# Variants of a minibinder against a Mycobacteriales glyoxalase

The target is a glyoxalase from Mycobacteriales: MSSVFFADIPETEPIWKNAVGDSALEIRHVGTYVELRFPDAITIDRRSTGARHAVWYSCLGALDHARVVQFDKDALRIVADSGS

The starting binder is: MSKLQRKLYKILLEIVREAKKDPNSEIYNKYIGKDPRVTPEDLAESFALHLVQTVKKGKDVEKRVRYFSIPVGNSLGNARLGKKAFKLLLKVF

Backbone model:
Amino acid sequence: MSSVFFADIPETEPIWKNAVGDSALEIRHVGTYVELRFPDAITIDRRSTGARHAVWYSCLGALDHARVVQFDKDALRIVADSGS
Amino acid sequence: MSKLQRKLYKILLEIVREAKKDPNSEIYNKYIGKDPRVTPEDLAESFALHLVQTVKKGKDVEKRVRYFSIPVGNSLGNARLGKKAFKLLLKVF
């Protein structure tokens, strides 16, 4: 099970709300973060979020057993990664 | 931009500019630095806004600055710069 964290602030809300998992996705509020839990992969389409580019590129929080495989103008894609 | 936000912006801009020059900034070099639609100034302004909002959400400023600095390091793909950001940003408070 892998996780990605986003700051729990208004600017990031459209980003994690538009997240789509390859499998079932669980959302938790942990301290000042929103945690998205996923077994395999998660994708966020930038255009769907409506986020300005500066907000988009500053949104990525902590990762847990996960690796970023795409973070460009089109999408943020994060996959499970057991490497620590 | 408030006086606090401007101080944070200046520090974060230095961090982003350092990330641009550092080949170890894997996320920045591979993704952010290739997008002409965002400048180092734009990115630093966004980071500064997010920090101000994070600090407002709780009472423990040091903890809030620490929790923010991890995202800075991850967004740039450079943990060293995340740690540097924490040390510099905490001095503002």

Every structure and binding outcome described here comes from computation, not from experiment.

1. With R64K, the binder is predicted to bind the target about as before. Arg64, on binder helix 4, rests against target Thr32, and lysine does the same. Either long, positively charged side chain seems to serve, and the starting sequence remains the working design.

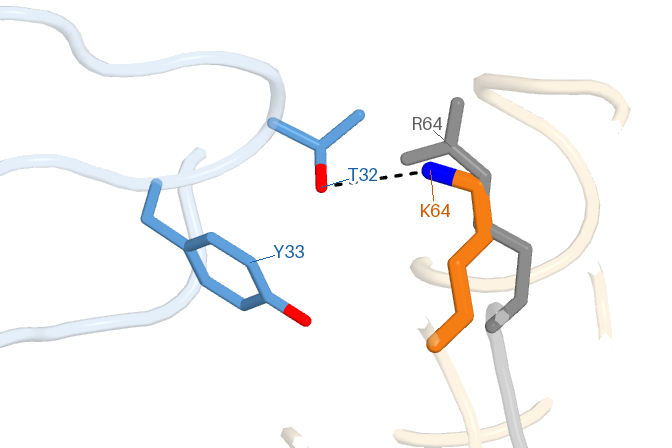
R64K beside target Thr32 and Tyr33, with the old side chain in gray, the new one in orange and target residues in blue. Each close-up shows one of several predicted models, with close polar atoms joined by dashes; the description keeps to bonds found in a majority of the models.

2. As a result of I27H and Q53N together, predicted affinity rises sharply. On helix 2, His27 lies against target Val68 and Phe71, as isoleucine did. On helix 3, the shorter Asn53 keeps glutamine's contact with target Ile9 and its hydrogen bond to Glu11. Elsewhere, binder His50 now reaches target Glu11 and Val55, and binder Ser75 meets target Ser58. The binder may be seating more closely, but this mutant alone cannot tell us which replacement is responsible. Both enter the working design.

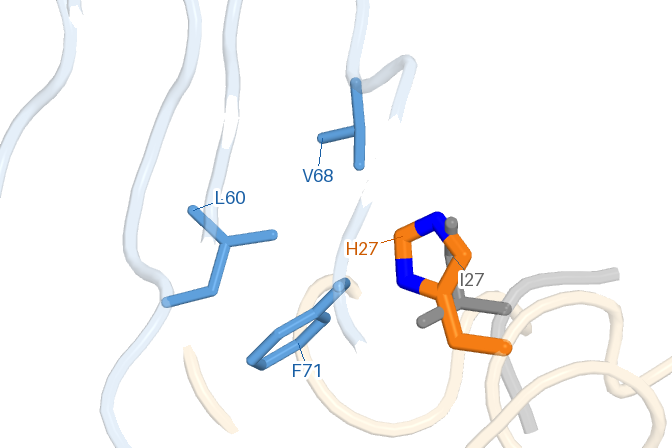
I27H with target Leu60, Val68 and Phe71.

3. According to the prediction, the I32L variant binds worse than the working design. Both isomers touch target Tyr57 from helix 2. Binder Val38 gains target His53, but binder His50 and Lys57 lose their packing with target Val55 and Asp8, respectively. Moving the side-chain branch perhaps shifts how the binder sits, and Ile32 stays.

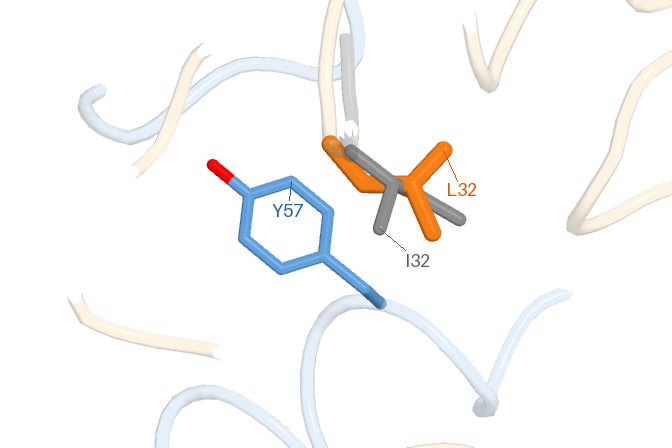
I32L next to target Tyr57.

4. In silico, T54L should raise affinity for the target. Thr54, on helix 3, only grazes target Ala7 and Ile9, whereas leucine settles against both. A longer, nonpolar side chain probably covers this hydrophobic patch better than a short one bearing a hydroxyl. Leu54 is carried forward.

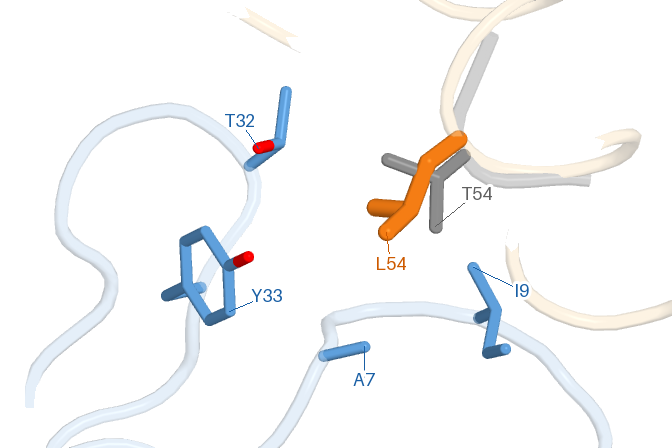
T54L among target Ala7, Ile9, Thr32 and Tyr33.

5. The L49I mutant should bind much as the working design does. Leu49, on helix 3, leans on target Glu11, which isoleucine scarcely reaches, while binder Asp35 picks up a hydrogen bond to target His53. A nonpolar contact with a charged residue may be worth little here. Leu49 is retained.

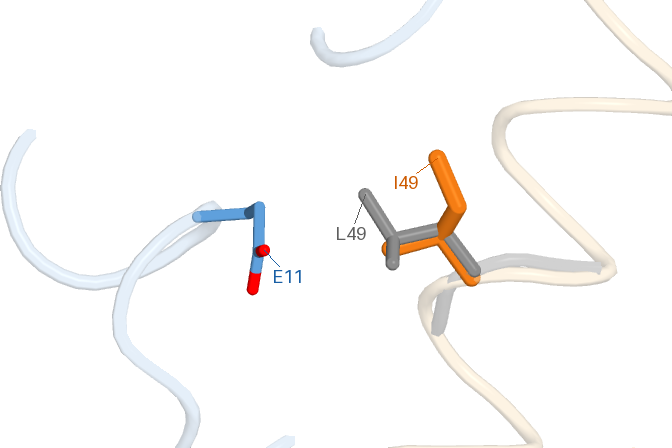
L49I beside target Glu11.

6. R37M is expected to weaken binding severely. In the loop between helices 2 and 3, methionine touches target His53 as arginine did. Binder Asp35 gains a hydrogen bond to that histidine, and binder Ser75 gains one to the backbone of target Tyr57. However, binder Asn74 loses its packing with target Leu60 and Gly61, as does Ser75 with target Ser58. These helix 4 losses may matter, but the local contacts do not explain so large a drop. Arg37 stays.

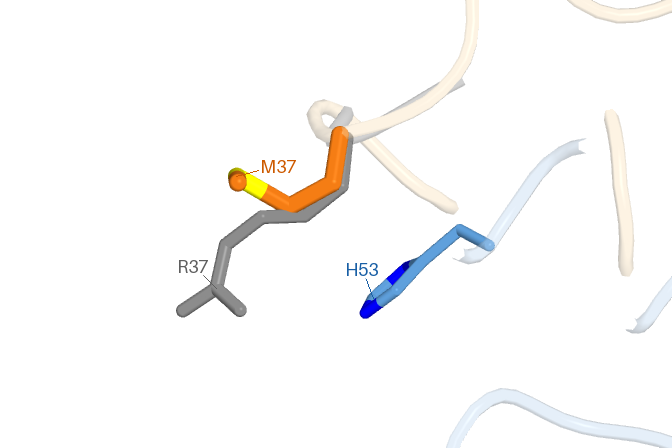
R37M beside target His53.

7. With P71Q, the binder is predicted to bind far more readily. Pro71, in helix 4, touches only target Gly61. Glutamine extends along target Cys59, Leu60 and Gly61, and hydrogen-bonds to Tyr33 and the backbone of Ser58. Binder Asp35 also gains a bond to target His53, while binder Tyr67 gives up its backbone bond to Tyr33 and binder His50 leaves target Glu11. The gain plausibly comes from glutamine's reach and polar tip, perhaps helped by removing a proline from a helix. Gln71 joins the working design.

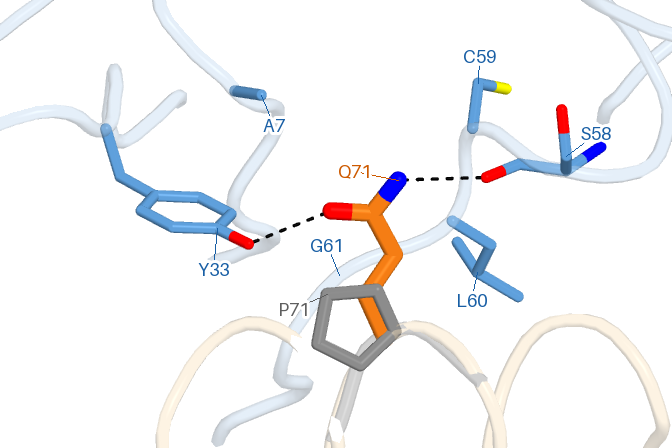
P71Q with target Tyr33 and the stretch from Ser58 to Gly61.

8. As a result of Y67A, predicted affinity is neither gained nor lost to any clear degree. Alanine on helix 4 still touches target Tyr33, so the binder's aromatic ring appears dispensable for this contact. The working design keeps Tyr67.

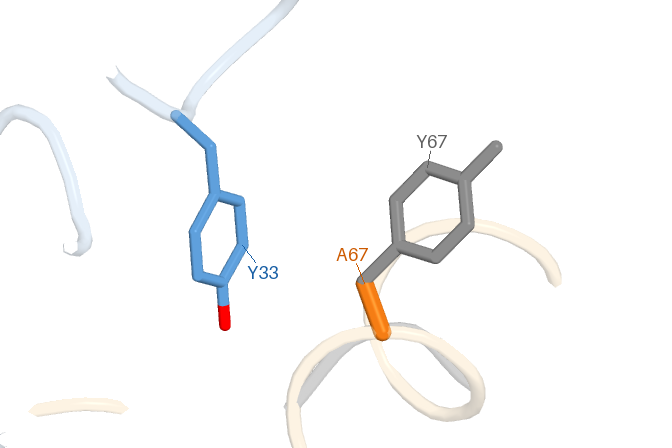
Y67A next to target Tyr33.

9. According to the prediction, the R37G variant binds about as well as the working design. Glycine all but loses contact with target His53, while its loop neighbours Asp35 and Val38 close against that residue and may compensate. With Gln71 present, at least, arginine's length and charge seem unnecessary. The replacement is not carried forward.

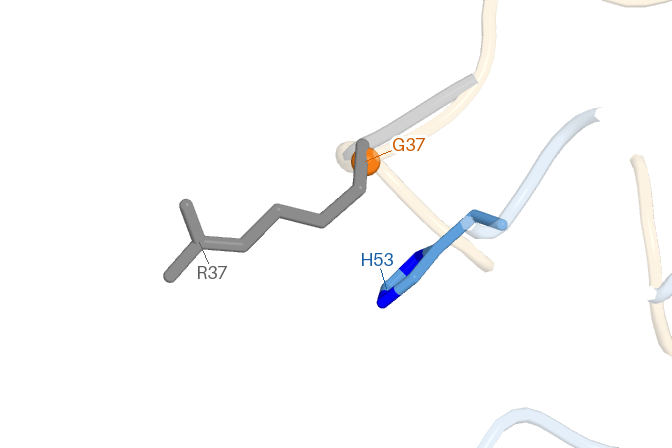
R37G beside target His53.

10. In silico, N53Q should leave affinity essentially unaltered. Restoring glutamine keeps the contact with target Ile9 but drops the hydrogen bond to Glu11, and binder His50 gains target Thr12. Since this undoes half of mutant 2 at no clear cost, His27 is the likelier source of that gain, although the background has changed since. Asn53 stays.

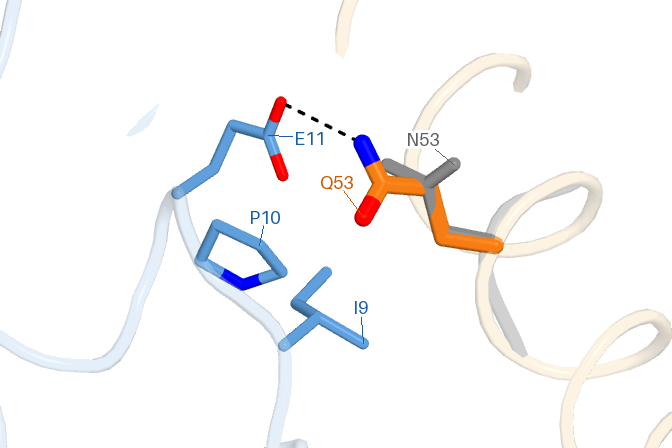
N53Q with target Ile9, Pro10 and Glu11.

11. The S75I mutant should bind far less avidly than the working design. From helix 4, Ser75 hydrogen-bonds to the target backbone at Ser58 and Leu60. Isoleucine touches both residues but has no hydroxyl to offer. Binder His27, His50 and Leu54 also lose packing with target Val68, Ser58 and Ile9, respectively, as though the added bulk wedges the surfaces apart. A new bond from binder Gln71 to the Leu60 backbone does not make up for this, and Ser75 is kept.

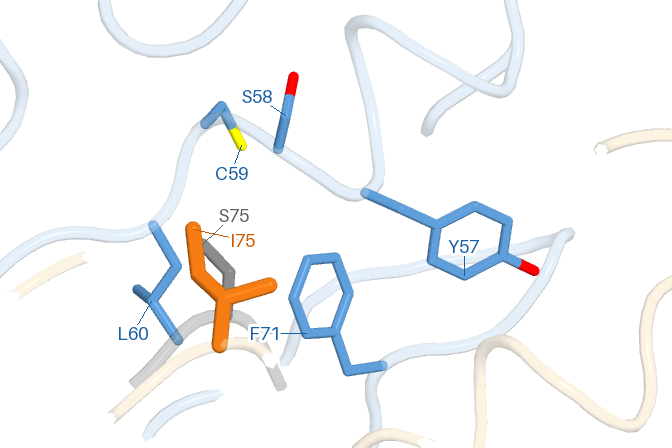
S75I with target Tyr57, Ser58, Cys59, Leu60 and Phe71.

12. F47Y is expected to weaken binding. Either ring on helix 3 sits against target Ser58. With tyrosine, however, binder Ser75 loses its backbone bonds to target Ser58 and Leu60, gaining only packing with Leu60, and binder Asp35 loses its bond to target His53. The extra hydroxyl may crowd a closely fitted region, so Phe47 remains.

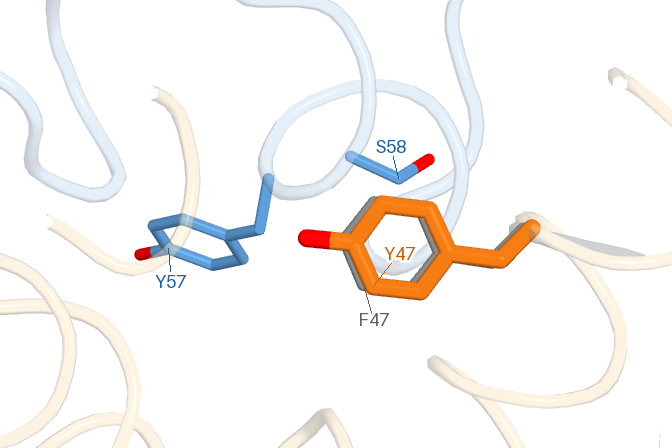
F47Y beside target Tyr57 and Ser58.

13. Carrying both R37G and N53Q, the binder is predicted to bind about as before. Gly37 hardly reaches target His53, and Gln53 keeps target Ile9 without bonding to Glu11. The two replacements appear as tolerable together as apart, and neither is adopted.

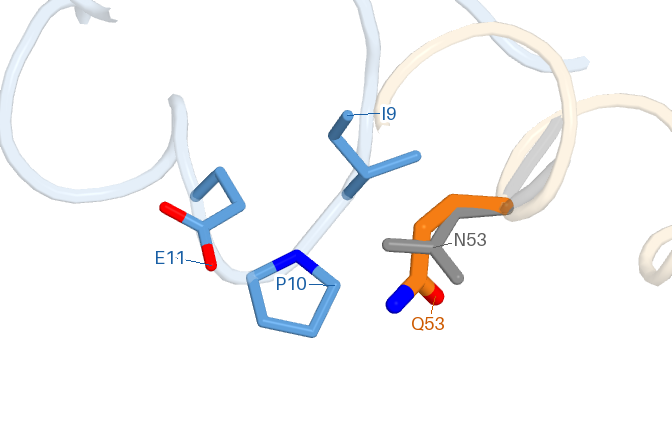
N53Q in the double mutant, with target Ile9, Pro10 and Glu11.

14. As a result of H50Q and Q71E, computed affinity hardly moves. On helix 3, Gln50 keeps histidine's contact with target Ile9 and its bond to the Ser58 backbone, and adds a bond to that serine's hydroxyl. Glu71 still bonds to target Tyr33 and lies along Cys59 to Gly61, but both it and binder Ser75 lose their bonds to the Ser58 backbone. Binder Leu43 gains target Ala54. Gains and losses may cancel, and the working design is unchanged.

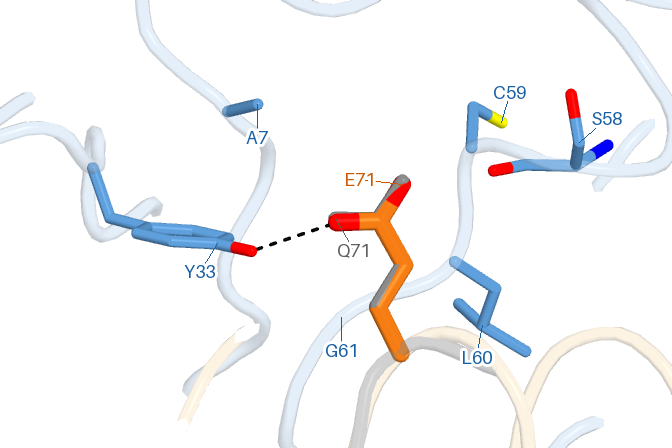
Q71E with target Tyr33 and the stretch from Ser58 to Gly61.

15. According to the prediction, the D35E variant binds much like the working design. In the binder loop, Asp35 hydrogen-bonds to target His53 and Tyr57. The longer glutamate simply rests against both, and binder Val38 also meets His53. Packing can apparently stand in for these bonds. Asp35 is retained.

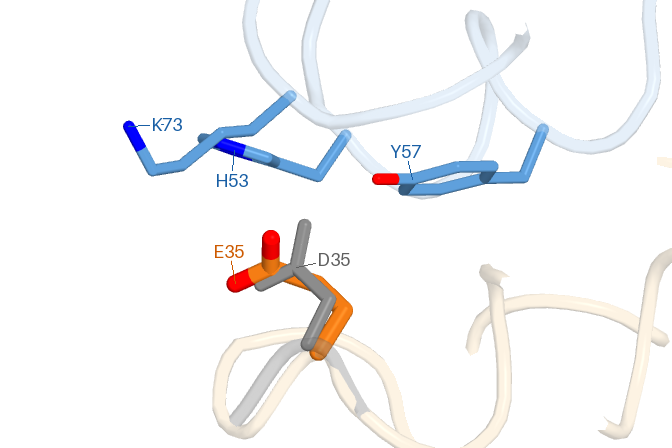
D35E with target His53, Tyr57 and Lys73.

16. In silico, R37D should make little difference to affinity. Aspartate keeps the contact with target His53, binder Asp35 also settles against it, and binder His50 gains target Thr12. Tolerance of a reversed charge argues against lost positive charge as the explanation for R37M, though that mutant still had Pro71. Arg37 stays.

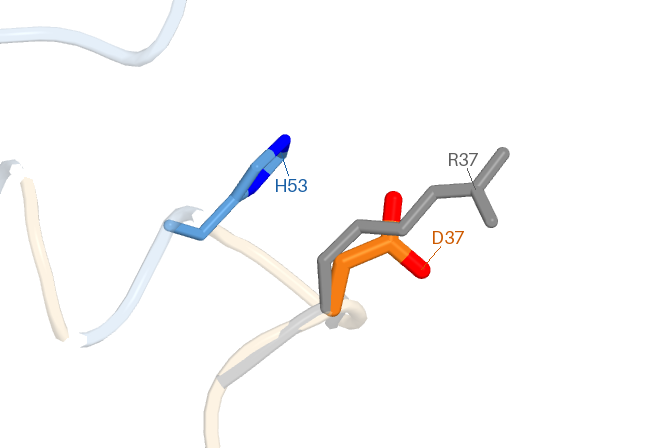
R37D beside target His53.

17. The H50F mutant should bind about as avidly as the working design. Phenylalanine keeps target Ile9 and Ser58 and spreads onto Ala7, Thr12, Val55 and Cys59, but cannot make histidine's bond to the Ser58 backbone. Binder Leu49 and Leu54 also lose target Glu11 and Ile9, respectively, and binder Asp35 loses its bond to target His53. The broader packing seems only to repay these losses, and His50 is kept.

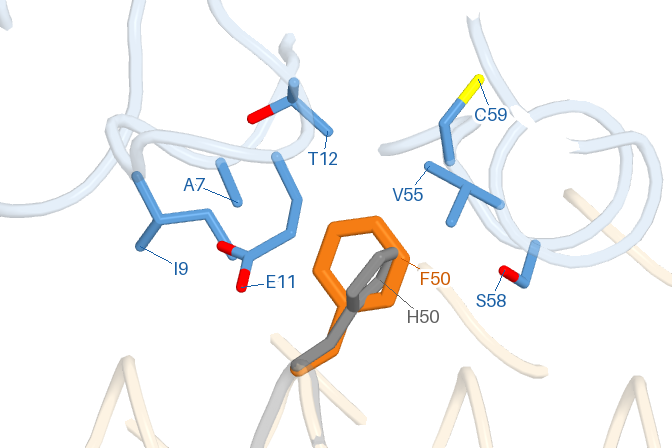
H50F among target Ala7, Ile9, Thr12, Val55, Ser58 and Cys59.

The best design of the series carries I27H, Q53N, T54L and P71Q, has a confidently modelled interface and is predicted to bind far better than the start: MSKLQRKLYKILLEIVREAKKDPNSEHYNKYIGKDPRVTPEDLAESFALHLVNLVKKGKDVEKRVRYFSIQVGNSLGNARLGKKAFKLLLKVF

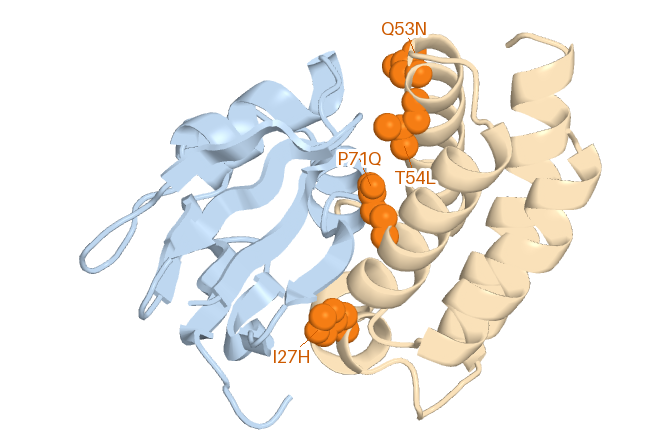
The final complex, with the target in pale blue, the binder in pale orange and side chains that differ from the start as orange spheres.

Against this target, the predictions favor a binder that fits closely along target Tyr57 to Gly61 and hydrogen-bonds to its backbone. That calls for a long polar side chain at binder position 71, reaching target Tyr33 as well: glutamine does this, and glutamate is tolerated alongside Gln50. It also calls for a small hydroxyl-bearing residue at 75. Around this polar centre, the predictions favor leucine at 54 over target Ala7 and Ile9, phenylalanine at 47 against target Ser58, isoleucine at 32 against target Tyr57, and probably histidine at 27 against target Val68 and Phe71.

Binder positions 35, 49, 50, 53, 64 and 67 accept the replacements tried with little predicted change, and 37 accepts glycine or aspartate. The things to avoid are branched hydrophobic bulk at 75, proline at 71, an added hydroxyl at 47, leucine at 32 and, at least alongside Pro71, methionine at 37.